A helical minibinder for Serratia SthD

This site on SthD, a putative fimbrial protein from Serratia, poses a problem of mixed chemistry. Aromatic rings and glutamines lie side by side on its strands, while the neighboring loops offer both kinds of charge and exposed backbone. A binder covering this surface has to make up for the water it displaces from the polar groups.

Target sequence: MLRIIRHPALWILCSGLGANGLAQADAVTLNITGNVIAAPCVIDGASSLDIKLDDIVVSKLQKAGDTSPFKSFELKLKDCPAATTKVTASYTGTVSPHYSDSFINTGTAGQLALYVQDGASKTITPNTTRQVDVNSTSKTAVFSQKVQIYSKGSATAGTVIGNIVVSFTYQ

Starting minibinder, 70 residues long: MSEEEREMLRNIIRELGKILDVLHKMKIRVQELLDEDDGEYAEEYKEIIEEIKDMMEEVLEMIDRIKALL

This is the structural model for those sequences.
């Protein structure tokens, strides 16, 4: 004990190892978040795309599960910046009361829904997303879709109208 | 009816909806085979499409009956 008092460095080393625990009692956790986003591409074409389905006689839509032929269409983006390598499309619309995987018909024809697939024949359910790669040579991105009329049975003649808002985000 | 029983019925509706999705995709696949065929199996493919639509109608009726309980 008398030798320890004559070596103040030993006291400093012993006290320095034990003194660090109390600072944690009054800590605040900071959760810092944010996003670094890719720059946008340019929509290649009109901001409103009109897809005209072929007329179909109502007698072809009387049984549940009856469908029209598919109509294919594309959404094209161009002039993608070099740092932008992927595009995500979000397909916003109202779900059909007839089929949970289909968009509502807001037209006057009854018992009908609008069913959409992507270019890989996978269902595009309302309010879901699809992602494609940007072609690094052409600086373009293409989303391929096809749409059909989809009957719950006992369809009535009238108009077929589907309003789908497609918004793009970039990676 | 209890809330637990209502939630079970909602789960059954969701599973029946998945069956409809599979049946619809099967019908699309058979329609593609029909469209590609030179007519050799056209009547067989048409019969399969009608059977699939019959099953879809039955599933839709089950969904409608369960919804009426909610």
């Amino acid at each position: 004990m008398l030798r320890i008092i004559r070596h103040p460095a030993l006291w400093i080393l012993c006290s320095g190892l034990g003194a660090n625990g109390l600072a944690q009692a009054d800590a605040v956790t900071l959760n810092i978040t944010g996003n670094v986003i890719a720059a946008p591409c340019v929509i290649d074409g009109a901001s409103s795309l009109d897809i005209k389905l072929d007329d179909i006689v109502v007698s072809k839509l009387q049984k549940a599960g009856d469908t029209s032929p598919f109509k294919s269409f594309e959404l094209k983006l161009k002039d993608c910046p070099a740092a932008t390598t992927k595009v995500t499309a979000s397909y916003t619309g109202t779900v059909s009361p007839h089929y949970s995987d289909s968009f509502i018909n807001t037209g006057t024809a009854g018992q009908l829904a609008l069913y959409v697939q992507d270019g890989a024949s996978k269902t595009i359910t309302p309010n879901t997303t699809r992602q494609v790669d940007v072609n690094s040579t052409s600086k373009t991105a293409v989303f391929s879709q096809k749409v059909q009329i989809y009957s719950k049975g006992s369809a009535t003649a009238g108009t077929v109208i589907g309003n789908i808002v497609v918004s793009f985000t970039y990676q | 009816m209890s809330e637990e029983e209502r939630e079970m019925l909602r789960n059954i509706i969701r599973e029946l909806g998945k069956i409809l999705d599979v049946l619809h995709k099967m019908k699309i696949r058979v329609q593609e085979l029909l469209d590609e065929d030179d007519g050799e199996y056209a009547e067989e493919y048409k019969e399969i499409i009608e059977e699939i639509k019959d099953m879809m109608e039955e599933v839709l009726e089950m969904i409608d009956r369960i919804k009426a309980l909610l």

The binder meets the site with two helices. Every structure and ranking here is predicted from a modeled interface rather than measured. Each design makes one swap in the working design, which is the best so far.

Design 1, I28Q on helix 1, ranks higher than the starting sequence. The isoleucine rests against target F70 and Y115. Glutamine gives up Y115, stays against F70 and adds a hydrogen bond to target Q117, while binder K27 gains one to the backbone of target G65. An amide probably suits this border between aromatic and polar surface. Q28 enters the working design.

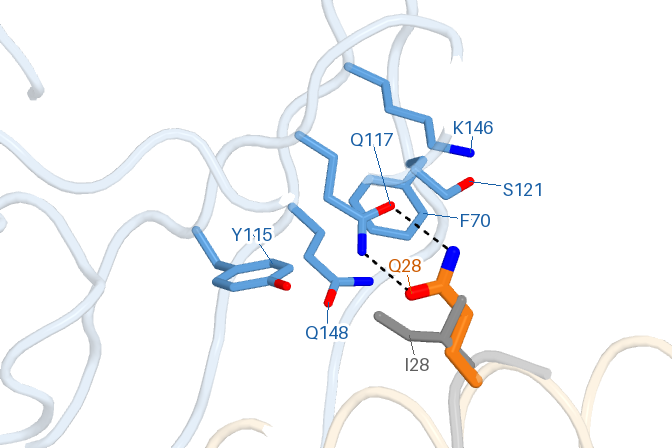
I28Q near target F70, Y115 and Q117, with the old side chain gray, the new one orange and target residues blue. These views use one predicted model apiece and draw its polar contacts as dashes; only those that persist from model to model count as bonds in the text.

Design 2 adds D21H on helix 1 and ranks higher again. The aspartate hydrogen bonds to target T123 but sits near the like charge of target D101. Histidine bonds to D101 and leans on T123, so the likely gain is a repulsion turned into an attraction. Elsewhere, binder K25 finds the backbone of target S121, binder K27 trades its bond to target T67 for packing against G65, and binder E57 eases off target A64. H21 is carried forward.

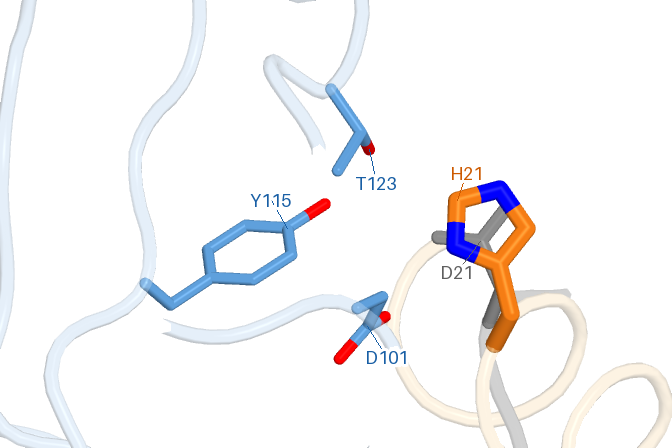
D21H with target D101, Y115 and T123.

Design 3, L60D on helix 2, ranks far lower than the working design. The leucine lies against target Y99 and K152, and with aspartate the complex cannot be modeled reliably. A carboxylate might seem a fair partner for lysine, but it probably cannot replace nonpolar packing beside the tyrosine ring. L60 stays.

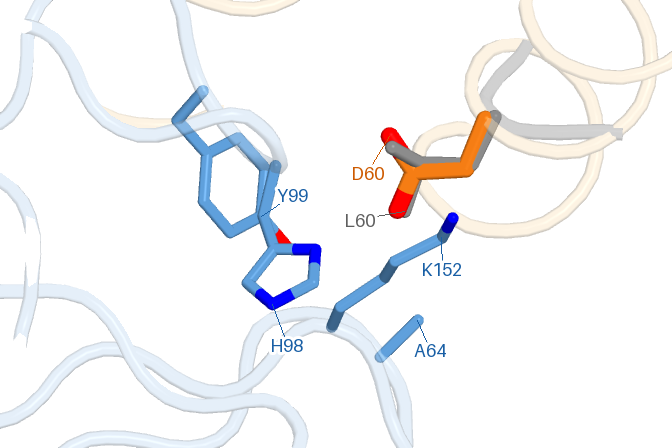
L60D overlaid on the earlier pose, near target H98, Y99 and K152.

With E57D on helix 2, design 4 also ranks far lower. The glutamate only grazes target A64, yet shortening it by one carbon leaves the binder without a dependable placement. The contacts do not explain this. Aspartate's weaker preference for helices is one possible cause.

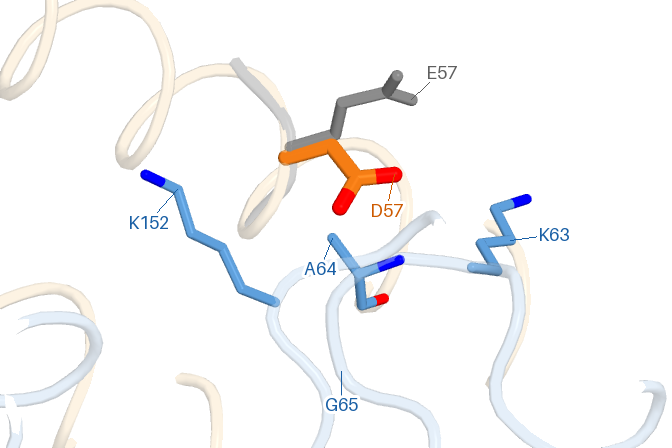
E57D on the earlier pose, beside target K63, A64 and G65.

Design 5 carries D64H on helix 2 and comes out far lower. The aspartate forms a salt bridge with target K152, and the variant yields no trustworthy pose. Histidine is mostly neutral, so loss of the charge pair is the likely cost. The same exchange helps at binder position 21, where the aspartate faces an acid instead of a lysine.

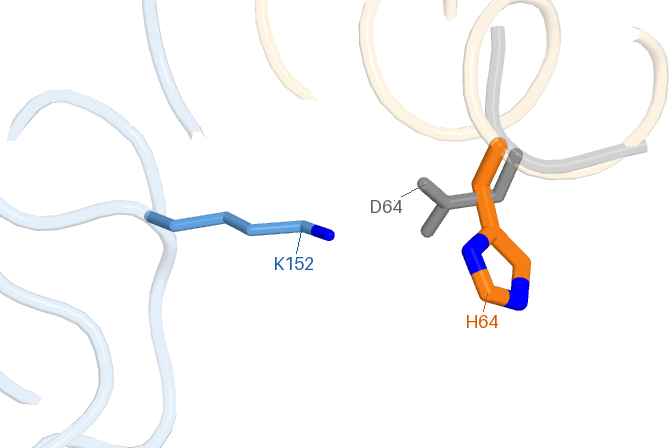
D64H placed on the earlier pose, with target K152.

Design 6, E57I, ranks far lower. The glutamate's faint touch on target A64 gives way to a complex too uncertain to interpret, so the contacts again offer no explanation. Isoleucine branches close to the backbone and has no polar tip. Together with E57D, this hints that side chain length and shape matter here.

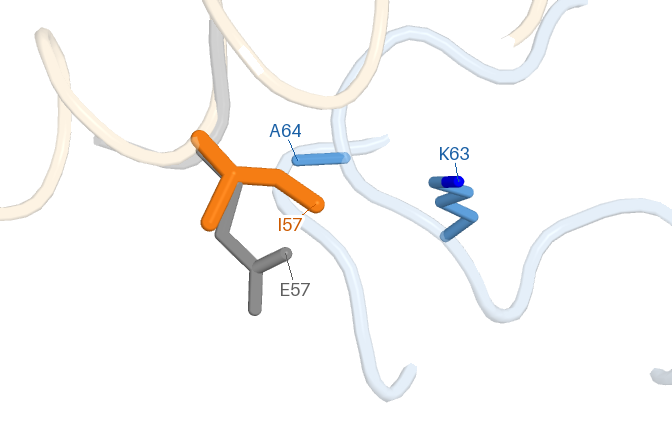
E57I overlaid on the earlier pose, next to target K63 and A64.

H24K on helix 1 puts design 7 far lower than the working design. The histidine nestles against target Y115 and Y150 and hydrogen bonds to Q148, whereas the lysine variant has no reliable pose. A flat, polar ring can pack and bond at once, which a flexible chain with a charged tip probably cannot reproduce here. H24 stays.

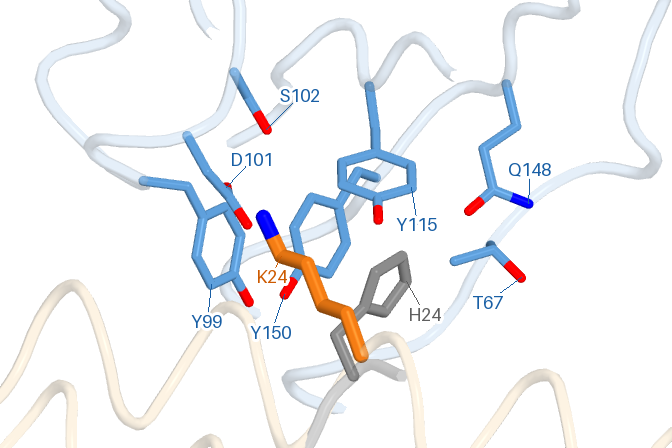
H24K on the earlier pose, among target Y115, Q148 and Y150.

Design 8, L20A on helix 1, ranks far lower. Leucine presses against target Y99, while alanine loses that contact and only brushes target Y150. Alanine is comfortable in a helix, so the drop more plausibly reflects missing nonpolar bulk. L20 is retained.

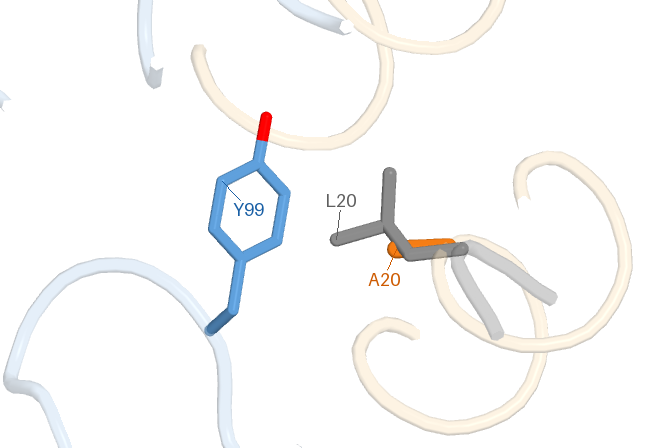
L20A beside target Y99.

Design 9 makes K53Q on helix 2 and ranks higher. The lysine lies along target K63, G65 and D66, forming a salt bridge with D66. Glutamine stays against K63 and hydrogen bonds to target D66 and the backbone of A64. Meanwhile binder E50 loses its salt bridge to target K63, and binder K27 its packing against target G65. The amide's fit to this loop appears to outweigh those losses. Q53 joins H21 and Q28 in the working design.

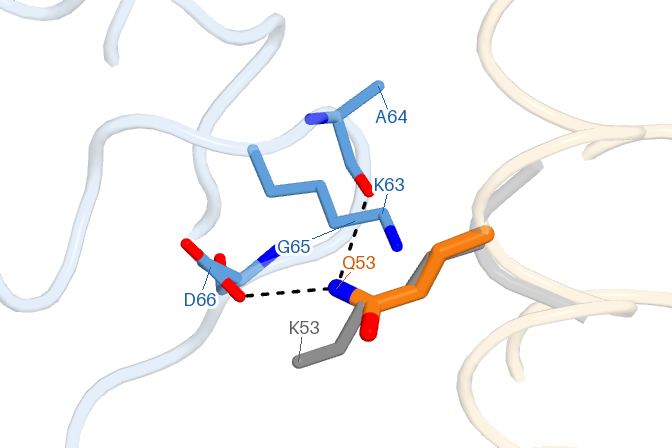
K53Q along target K63, A64, G65 and D66.

Design 10, L60Y, ranks far lower than this updated working design. Leucine fits against target Y99 and K152, but with tyrosine no convincing arrangement emerges. The larger ring may crowd the space. Taken with L60D, this suggests a need for a nonpolar side chain of moderate size.

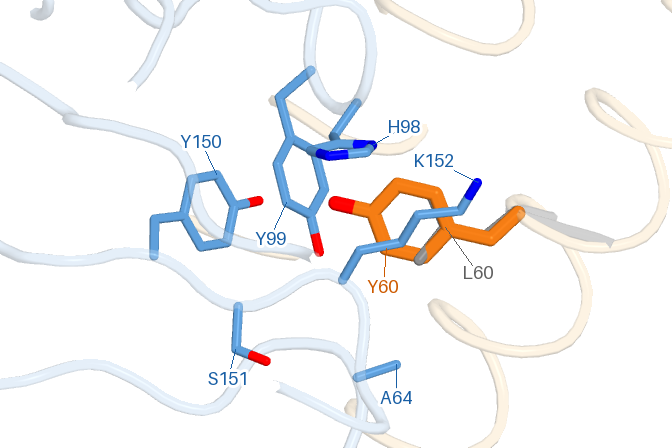
L60Y overlaid on the earlier pose, near target Y99, Y150 and K152.

M56E on helix 2 leaves design 11 far lower as well. Methionine packs against target G65 and Y150, and the glutamate variant cannot be placed with confidence. The likely difficulty is burying a charge against a glycine and an aromatic ring, neither of which can balance it. M56 stays.

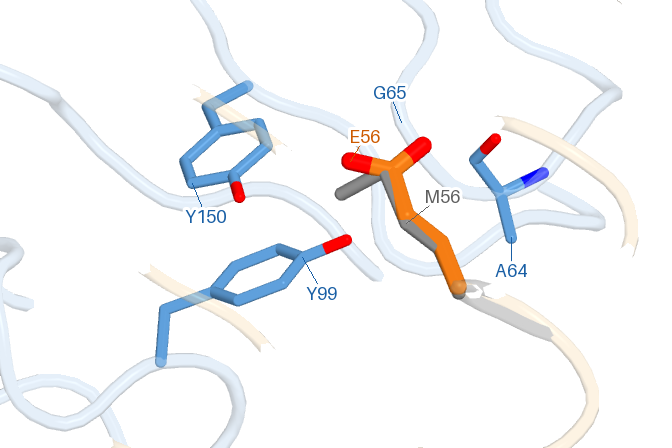
M56E on the earlier pose, with target G65, Y99 and Y150.

Design 12, K25D on helix 1, ranks lower. Lysine donates a hydrogen bond to the backbone of target S121, whereas aspartate makes no lasting contact, presumably because it is short and its side chain has no donor. Binder K27 recovers its packing against target G65, apparently without making up the difference. K25 is kept.

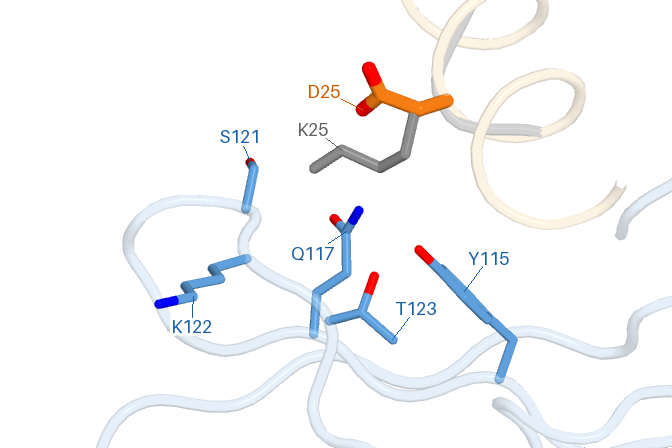
K25D near target S121, K122 and T123.

Design 13, E57Q, ranks about level with the working design. Glutamine settles against target A64, which glutamate only skims, and binder K27 again packs against target G65, with no clear benefit. The negative charge therefore looks dispensable. Across the swaps at this position, a long, polar, helix-friendly side chain seems to be what counts. The working design keeps E57.

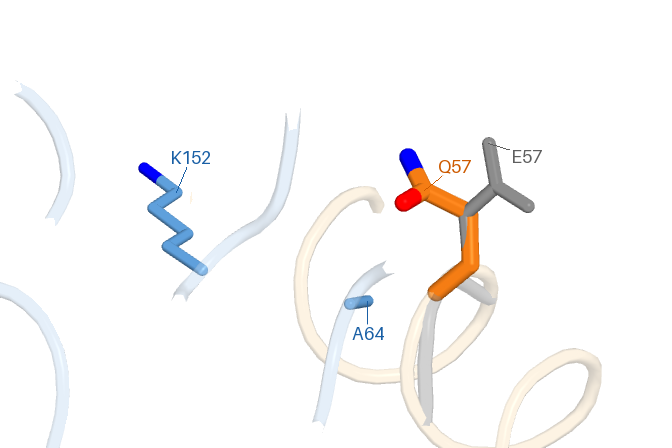
E57Q with target A64 and K152.

With Q53S, design 14 ranks far lower. Glutamine's packing against target K63 and its hydrogen bonds to A64 and D66 disappear, and serine hardly reaches A64. Salt bridges form from binder K27 to target D66 and from binder E50 to target K63, but they do not rescue the ranking. Lysine and glutamine both extend to the loop, and serine is probably too short. Q53 stays.

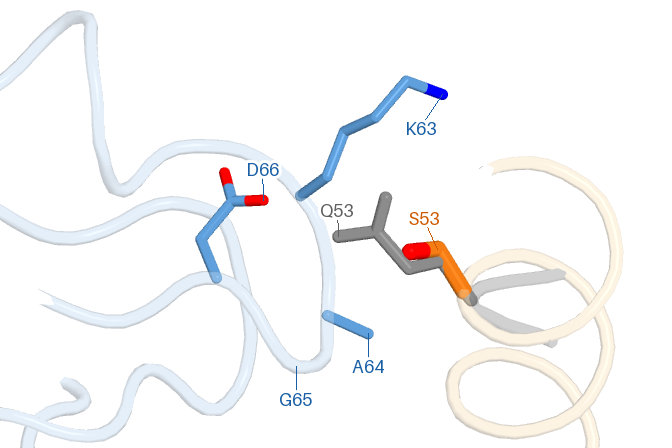
Q53S beside target K63, A64, G65 and D66.

Design 15, K27Q on helix 1, ranks lower. Both side chains hydrogen bond to the backbone of target G65, but in the variant binder Q53 loses its bond to the backbone of target A64. The cost may thus be indirect, arising at another residue that shares the same target loop. K27 is retained.

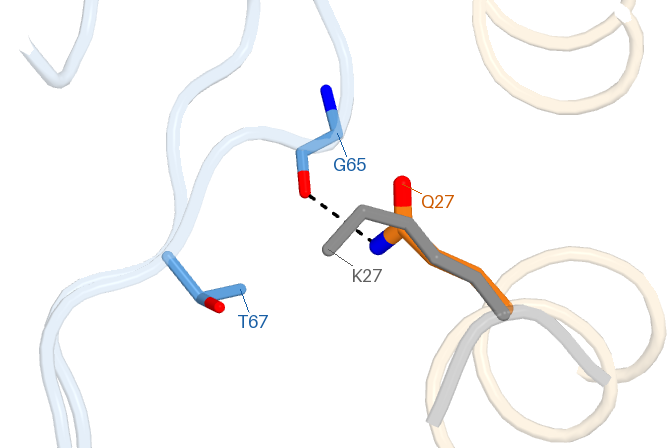
K27Q with target G65 and T67.

The best design overall is design 9, which carries I28Q, D21H and K53Q. It ranks far higher than the start, and its interface is predicted with confidence.

Final sequence: MSEEEREMLRNIIRELGKILHVLHKMKQRVQELLDEDDGEYAEEYKEIIEEIQDMMEEVLEMIDRIKALL

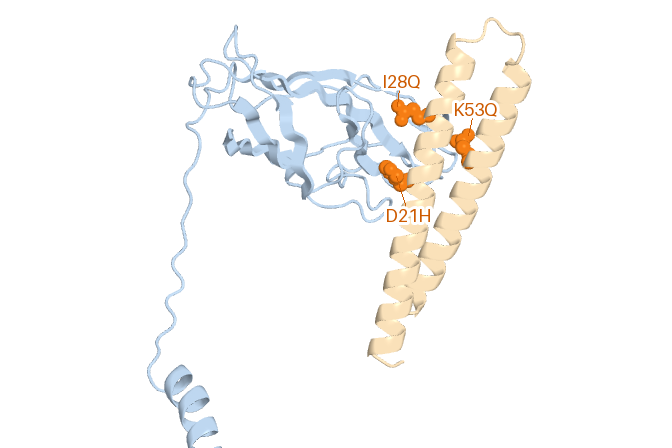
The whole final complex, with the target pale blue, the binder pale orange and the side chains from D21H, I28Q and K53Q as orange spheres.

The predictions favor a binder that covers the target's tyrosines with well-fitted side chains. That means medium-sized nonpolar residues at binder L20 and L60 against target Y99, binder M56 against target Y150 and G65, and the polar ring of binder H24 against target Y115, Y150 and Q148.

Around that center, they favor hydrogen bonding groups with enough reach: binder H21 for target D101, binder Q28 for target Q117, and binder Q53 for target A64 and D66. Lysines at binder positions 25 and 27 serve the target backbone at S121 and G65, and an acid at binder position 64 pairs with target K152. Binder position 57 accepts glutamate or glutamine. The final model also pairs binder D54 with target K63 and binder K67 with the backbone of target P97, though no swap tests either.

The predictions disfavor an acid facing target D101, new charges in the packed center, a bulky ring at binder position 60, short side chains at 20 and 53, and aspartate or isoleucine at 57. They also suggest that added salt bridges are a poor trade for a glutamine that fits the target loop directly.